Designing a minibinder against an OsmC family protein from Rothia

Target, an OsmC family protein from Rothia: MSDNYSSDDYEVVADAKLPQGMVSVRATGDGDFGTLVQTKTHAWLMDEPESVEGGLGKGPNPLELMQASLASCTLMTMGMYARRKGVELGDTRASVTYKKLPALPREAKSHFTVVLEFDPQISPEYQVKLSEIARKCPVHKLLTGMVEVVVEEA

Starting minibinder, 93 residues: MSIEEMIDDLFIELDNVAFSLAGQPSKQEVAKKIMEILKKNEHIAAEAADEVIEFADTSMDLLKNNKEKFSEEDYNELMKKAEELKEEVEKNR

Here is the predicted structure of the unmutated complex.
């Protein structure tokens, strides 16, 4: 099995030369799936879990990052609303699970479920309002709207 | 829809624009969206003056923090509209 010598030269650092709004990804050479993600300001690793042959568990996998995006967007949107109302979110959490459900024989639907756990200090009235706000975040709108994906060569 | 709900929706729309600006180049469509949101506040100004002032200030901060993403013309027009909104509310208090 290959050793990670070729990947030992990379650093998990941002690439300030990237344009704003670009996410760039390259293989690290770690296992079969190791990747380095870079934006202008941030960097992190992605991988598959050790339970997958060739995975080393050095970072979240692609689906986990989609779930993290939705959960983070949900909580951030709730936080902006809460701050404007003078409400502290405290230990409030947003968790996301994913499953593919059959809808019709030729149609399978991808289902993301957002579960909110509210800090006990938050009134029931605000818990209802925050739940309504949660579905208005931009990632939620992206996942439920029309999306086009284009693959181009540079 | 209640006035409170209308104001909350407008702030959420502005927050969504703010999130979009982090990952998008400057576009005339974003400028048009902000102008539309500012204009919606004019229709509720008499009943929620403090909230409209807060909205205008928030909008101006967003524009200043993202000035490079707008043409000079769009930036100046949007800043002027936000200032006018505050002035109208203060005059009609």
């Amino acid at each position: 099995m290959s050793d990670n010598y070729s990947s030992d030269d990379y650093e998990v650092v941002a690439d300030a030369k990237l344009p704003q709004g670009m996410v760039s990804v390259r293989a690290t050479g770690d296992g079969d799936f190791g990747t380095l993600v870079q934006t202008k300001t941030h960097a992190w690793l992605m991988d598959e879990p050790e339970s997958v042959e060739g995975g080393l568990g050095k970072g979240p996998n692609p689906l986990e990052l989609m779930q993290a995006s939705l959960a983070s967007c949900t909580l951030m949107t709730m936080g902006m609303y809460a701050r404007r109302k003078g409400v502290e979110l405290g230990d409030t959490r947003a968790s996301v699970t994913y499953k593919k459900l059959p809808a019709l024989p030729r149609e399978a639907k991808s289902h993301f479920t957002v579960v909110l756990e509210f800090d006990p200090q938050i009134s029931p009235e605000y818990q209802v309002k925050l739940s309504e706000i949660a579905r208005k975040c931009p990632v939620h709108k992206l996942l439920t709207g029309m999306v086009e994906v284009v693959v181009e060569e540079a | 829809m209640s006035i409170e709900e209308m104001i909350d929706d407008l702030f959420i729309e502005l927050d969504n624009v703010a999130f979009s600006l982090a990952g998008q180049p400057s576009k005339q469509e974003v400028a048009k969206k902000i102008m539309e949101i500012l204009k919606k506040n004019e229709h509720i100004a008499a009943e929620a003056a403090d909230e409209v002032i807060e909205f205008a200030d928030t909008s101006m901060d967003l524009l200043k923090n993202n000035k490079e993403k707008f043409s000079e013309e769009d930036y100046n027009e949007l800043m002027k509209k936000a200032e006018e909104l505050k002035e109208e509310v203060e005059k009609n208090r």

The target site is largely helical. It offers hydrophobic surface at Met76, Met80, Tyr81, Ile133 and Pro138, and positive charge at Arg83, Arg84, Lys85, Lys136 and Lys141. The binder starts with its first helix against this site, presenting both acidic and hydrophobic side chains. Every structure and every effect on binding here is computed rather than measured.

Each variant is made from, and compared with, the incumbent, the best design so far. Edited residues always belong to the binder.

1. What happens if we change glutamate 5 to aspartate and asparagine 16 to threonine? Result: The variant is disfavored by the calculation. In the incumbent, Glu5 only grazes target Lys129, while Asn16 hydrogen-bonds to the backbone of target Lys136 and rests on Pro138. The variant cannot be placed reliably on the target. Threonine's branch near the backbone may fit poorly, but neither edit is tested alone.

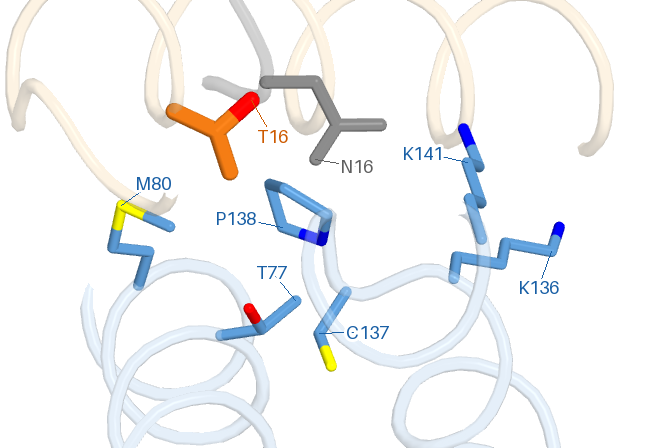
Asparagine 16 (gray) to threonine (orange), with target residues in blue, including Lys136, Pro138 and Lys141. Dashes in these pictures mark polar contacts in a single prediction; the text counts only contacts that most of the models share.

2. How about phenylalanine 11 to histidine, with phenylalanine 19 to glutamine? Result: The calculation disfavors the pair. Phe11 lies against target Arg84, and Phe19 covers target Met76, Met80 and Pro138. No dependable complex emerges after the edits, plausibly because polar side chains are costly to bury against nonpolar atoms.

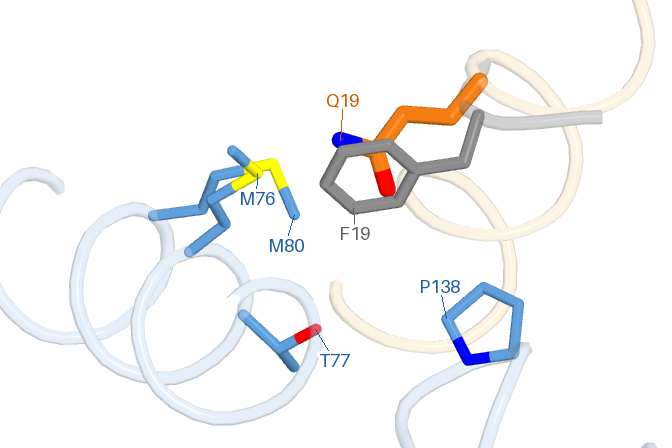
Phenylalanine 19 to glutamine, beside target Met76, Met80 and Pro138.

3. What follows from aspartate 9 to glutamate and alanine 22 to glycine? Result: This variant is disfavored. Asp9 forms a salt bridge with target Lys136, and Ala22 brushes target Gln20 and Gly21. The new docking is uncertain. A longer acid might misplace the charge, or glycine might loosen the helix.

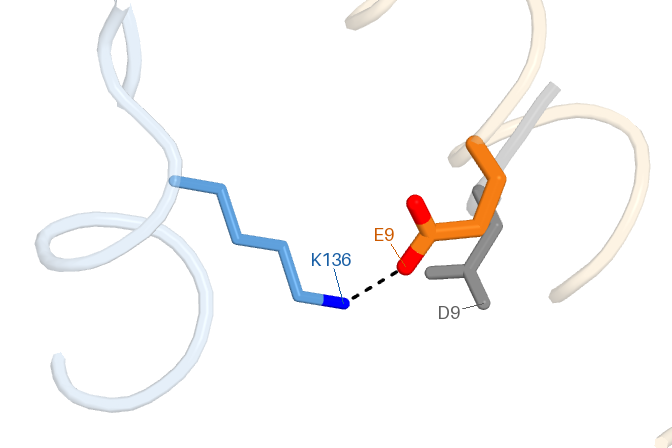
Aspartate 9 to glutamate, beside target Lys136.

4. Suppose we change phenylalanine 11 to isoleucine and isoleucine 12 to glutamate? Result: The edits are disfavored. They remove the ring lying on target Arg84 and put a charge where Ile12 nestles against target Ile133 and Lys136. Burying an acid beside Ile133 is a likely cost, though there is no trustworthy arrangement to inspect.

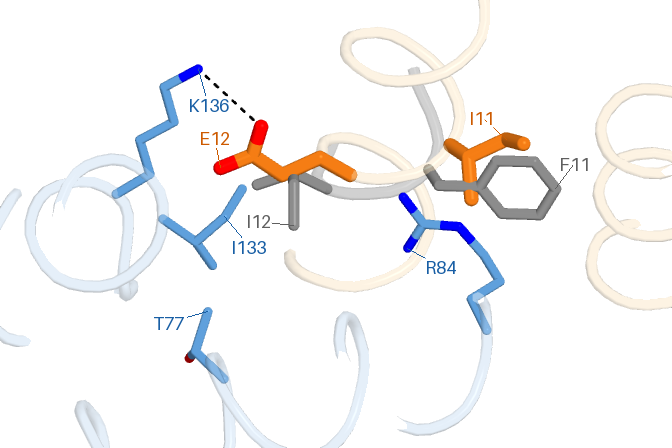
Isoleucine 12 to glutamate and phenylalanine 11 to isoleucine, with target Arg84, Ile133 and Lys136.

5. What does threonine 58 to serine do alone? Result: It is disfavored by the calculation. Thr58, in the third helix, has no consistent contact with the target, yet the binder's placement becomes unreliable. The contacts do not explain this. The starting complex may be easily upset, which argues for caution in interpreting the preceding losses.

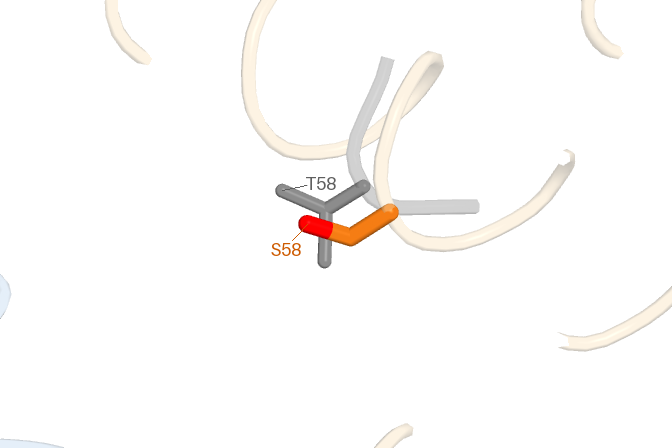
Threonine 58 to serine, with no target residue near enough to draw.

6. How do aspartate 8 to alanine and alanine 22 to leucine fare? Result: The calculation disfavors them. Asp8 leans on target Tyr81 and forms salt bridges with Arg84 and Lys85, which alanine cannot make. Leucine adds bulk near target Gln20 and Gly21. Either edit could be why the variant finds no convincing position.

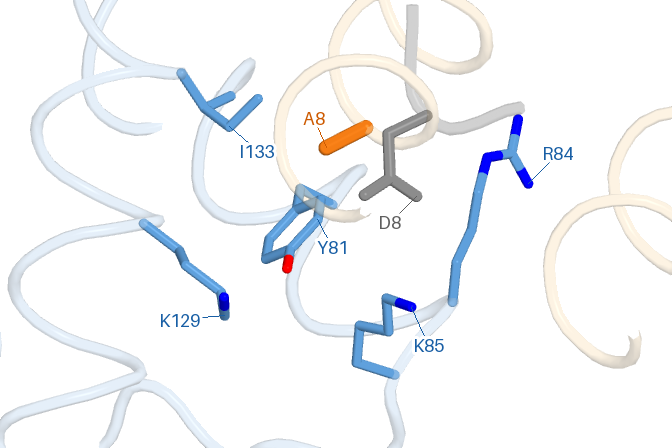
Aspartate 8 to alanine, with target Tyr81, Arg84 and Lys85.

7. And aspartate 15 to glutamate, with histidine 43 to lysine? Result: This pair is disfavored, so the starting design remains the incumbent. Asp15 sits against target Met80, while His43, in a loop, has no regular target partner. The new contacts cannot be read with confidence, but a longer acid may sit awkwardly beside methionine.

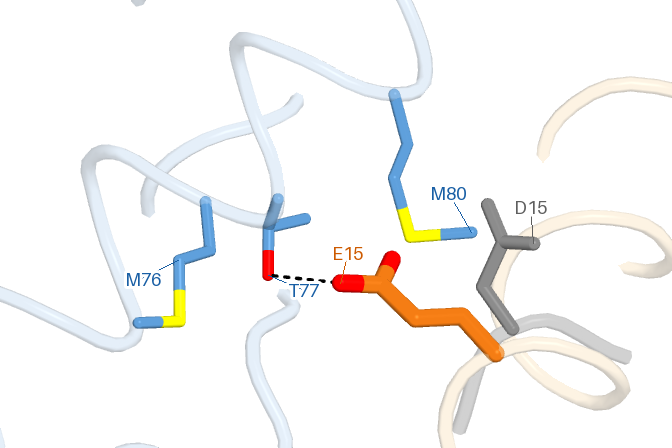
Aspartate 15 to glutamate, with target Met76, Thr77 and Met80.

8. What comes of phenylalanine 19 to methionine and serine 26 to glycine? Result: The variant is strongly favored by the calculation and becomes the incumbent. Phe19 reaches target Met76, Met80 and Pro138, whereas Met19 keeps only Pro138. However, binder Phe11 and Ile12 now meet target Met80, and binder Ile7 meets target Arg84. Flexible methionine may let the helix settle better than a rigid ring does. Loop position 26 has no lasting target contact before or after, but glycine's backbone freedom could also contribute.

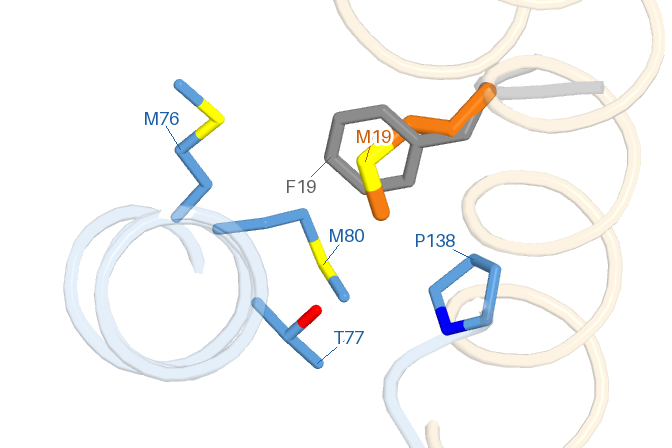
Phenylalanine 19 to methionine, beside target Met76, Met80 and Pro138.

9. What if we change glutamate 13 to tyrosine and isoleucine 44 to alanine? Result: The calculation is about neutral, and the incumbent stays. Glu13 has a salt bridge to target Lys141, which Tyr13 only skims, but binder Asp74 pairs with that lysine instead, perhaps compensating. Loop position 44 keeps its backbone hydrogen bond to target Arg84, although binder Glu42 stops resting against that arginine.

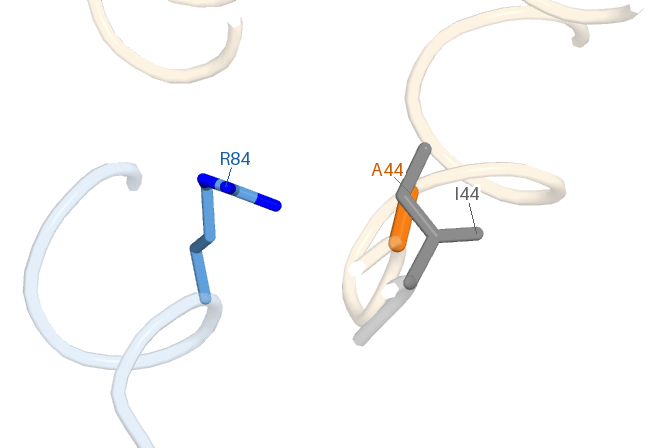
Isoleucine 44 to alanine, beside target Arg84.

10. Where do aspartate 8 to phenylalanine and aspartate 9 to leucine lead? Result: They are strongly disfavored. Asp9 only grazes target Lys136 in this incumbent, but Asp8 still contacts target Tyr81 and pairs with Arg84 and Lys85. No credible complex is predicted. Hydrophobic replacements probably leave these positive charges without partners, and the ring may also crowd the site.

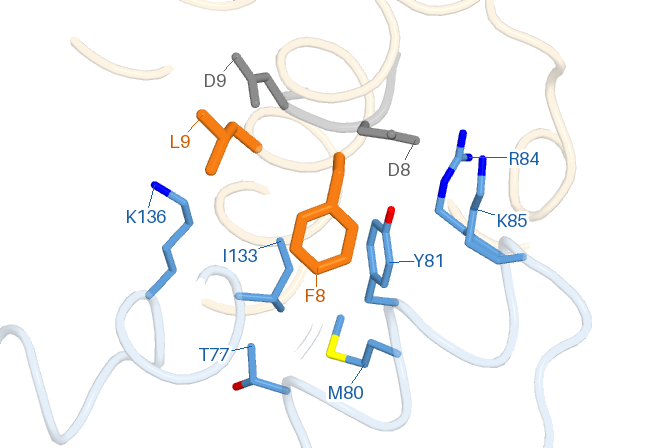
Aspartate 8 to phenylalanine and aspartate 9 to leucine, with target Tyr81, Arg84, Lys85 and Lys136.

11. How does asparagine 16 to serine fare alone? Result: The calculation favors it, and Ser16 is carried forward. Asn16's hydrogen bond to the target Lys136 backbone and its contact with Pro138 give way to a hydrogen bond with target Lys141. Binder Ile12 also reaches target Tyr81. A small, unbranched polar side chain may allow a closer fit. Threonine has a hydroxyl too, but its earlier loss comes with another edit and a different incumbent.

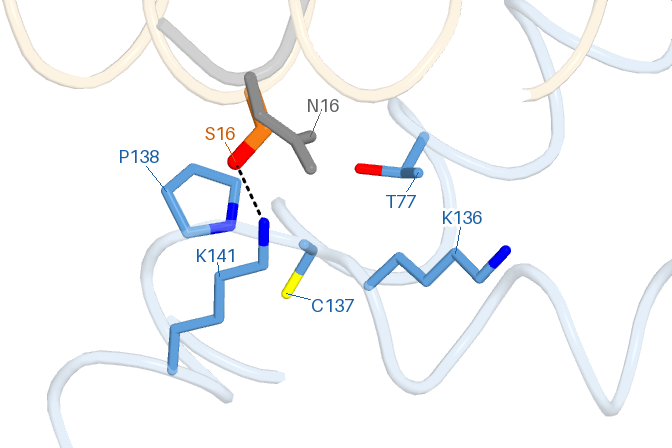
Asparagine 16 to serine, with target Lys136, Pro138 and Lys141.

12. What about glycine 23 to serine and asparagine 41 to glutamine? Result: Neither favored nor disfavored, the pair is left behind. Position 23, ending the first helix, still just brushes target Gly21, and position 41, in the second, still skims target Arg84. Such glancing contacts seem to matter little.

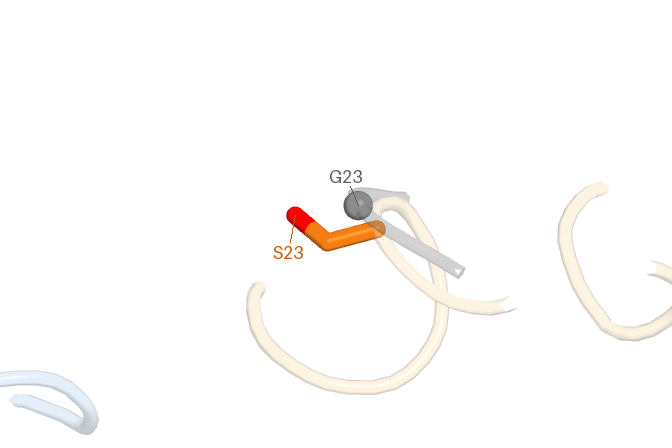
Glycine 23 to serine, with no target residue close enough to show.

13. What is the effect of glutamine 24 to tyrosine? Result: The edit is disfavored. Neither side chain at this loop position holds a contact with the target. Binder Pro25 comes to rest on target Gln20, while binder Ser16 loses its hydrogen bond to target Lys141. The ring may shift the binder, gaining a peripheral contact at the expense of a central one.

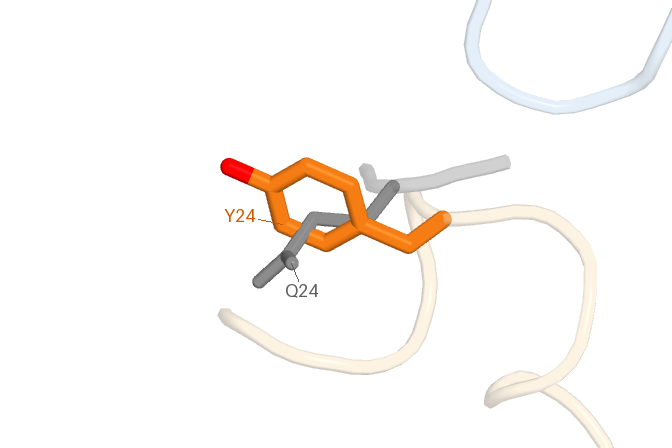
Glutamine 24 to tyrosine, with no target residue within drawing range.

14. Suppose we change aspartate 15 to glycine and glutamate 42 to isoleucine? Result: Favored by the calculation, this variant takes over as incumbent. Asp15 lies against target Met80, whereas Gly15 hardly reaches it, and binder Met19 now meets it. Binder Glu13 gains a salt bridge to target Lys136. In the loop, Ile42 gives up Glu42's salt bridge to target Arg83 but still lies along Arg83 and Arg84, keeping the backbone hydrogen bond to Arg84. Clearing an acid from Met80 may help, as may isoleucine's fit against the arginines' carbon chains. The contributions cannot be separated.

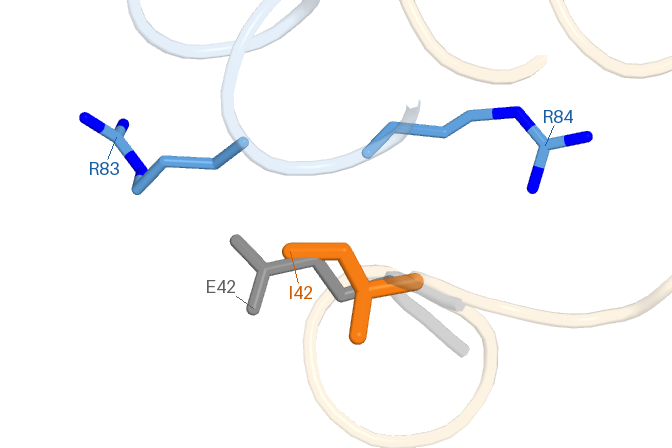
Glutamate 42 to isoleucine, beside target Arg83 and Arg84.

15. What does isoleucine 44 to valine bring? Result: The calculation shows no real preference, so Ile44 stays. The hydrogen bond to target Arg84 persists. It comes from the binder's backbone, which probably explains why valine, like alanine earlier, is tolerated.

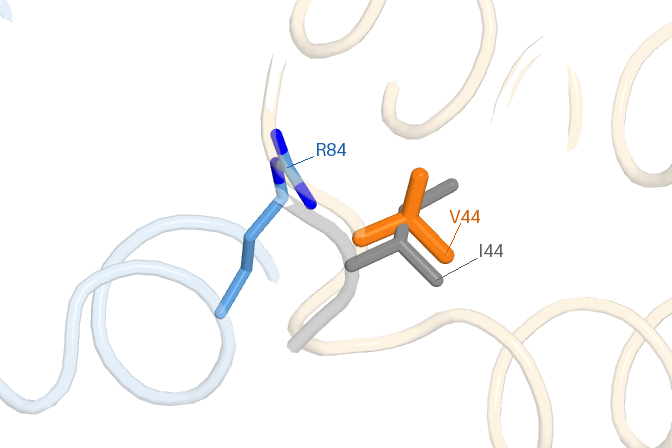
Isoleucine 44 to valine, beside target Arg84.

16. How does glycine 23 to alanine compare? Result: It comes out about level, and the incumbent stands. Alanine, like glycine, only grazes target Gly21. Binder Met19 loses its contact with target Met80 at no evident cost, suggesting that this contact is not decisive.

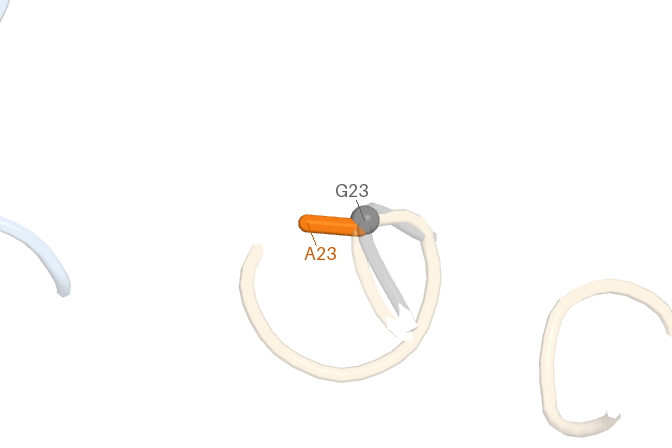
Glycine 23 to alanine, with no target residue near enough to appear.

The best design overall is variant 14, which the calculation strongly favors over the start. It carries Gly15, Ser16, Met19, Gly26 and Ile42, and its interface is predicted with confidence.

Final design: MSIEEMIDDLFIELGSVAMSLAGQPGKQEVAKKIMEILKKNIHIAAEAADEVIEFADTSMDLLKNNKEKFSEEDYNELMKKAEELKEEVEKNR

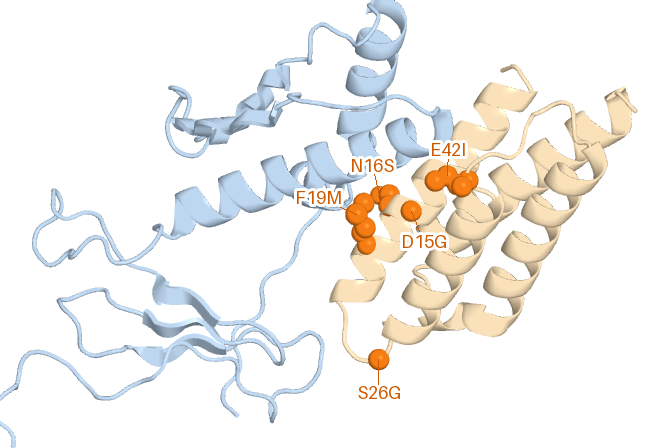
The whole final complex, with the target pale blue, the binder pale orange and side chains that differ from the start as orange spheres.

So what does this target want from a binder? The predictions favor a helix with acids flanking a hydrophobic face. In the final design, binder Glu4 and Asp8 pair with target Arg84 and Lys85, binder Asp9 with target Lys136, and binder Glu13, which appears more replaceable, with target Lys136 and Lys141. Between them, the binder's hydrophobic Ile7, Phe11 and Ile12 cover target Met80, Tyr81, Arg84 and Ile133.

Farther along the binder, the favored designs have small or flexible residues: glycine at 15, serine at 16, now hydrogen-bonded to the target Lys136 backbone, and methionine at 19, against target Met80 and Pro138. Of these, only serine is favored as a lone edit. Binder Gln28 rests on target Gln20, and the binder loop from Ile42 to Ile44 holds target Arg84 through packing and backbone hydrogen bonds, with smaller side chains tolerated at 44.

The predictions argue against removing the acid at binder position 8, making 11, 12 or 19 polar, or lengthening the acid at 15, although each warning rests on paired edits. They also disfavor tyrosine at 24 and serine at 58, so a position away from the target is not automatically free to change.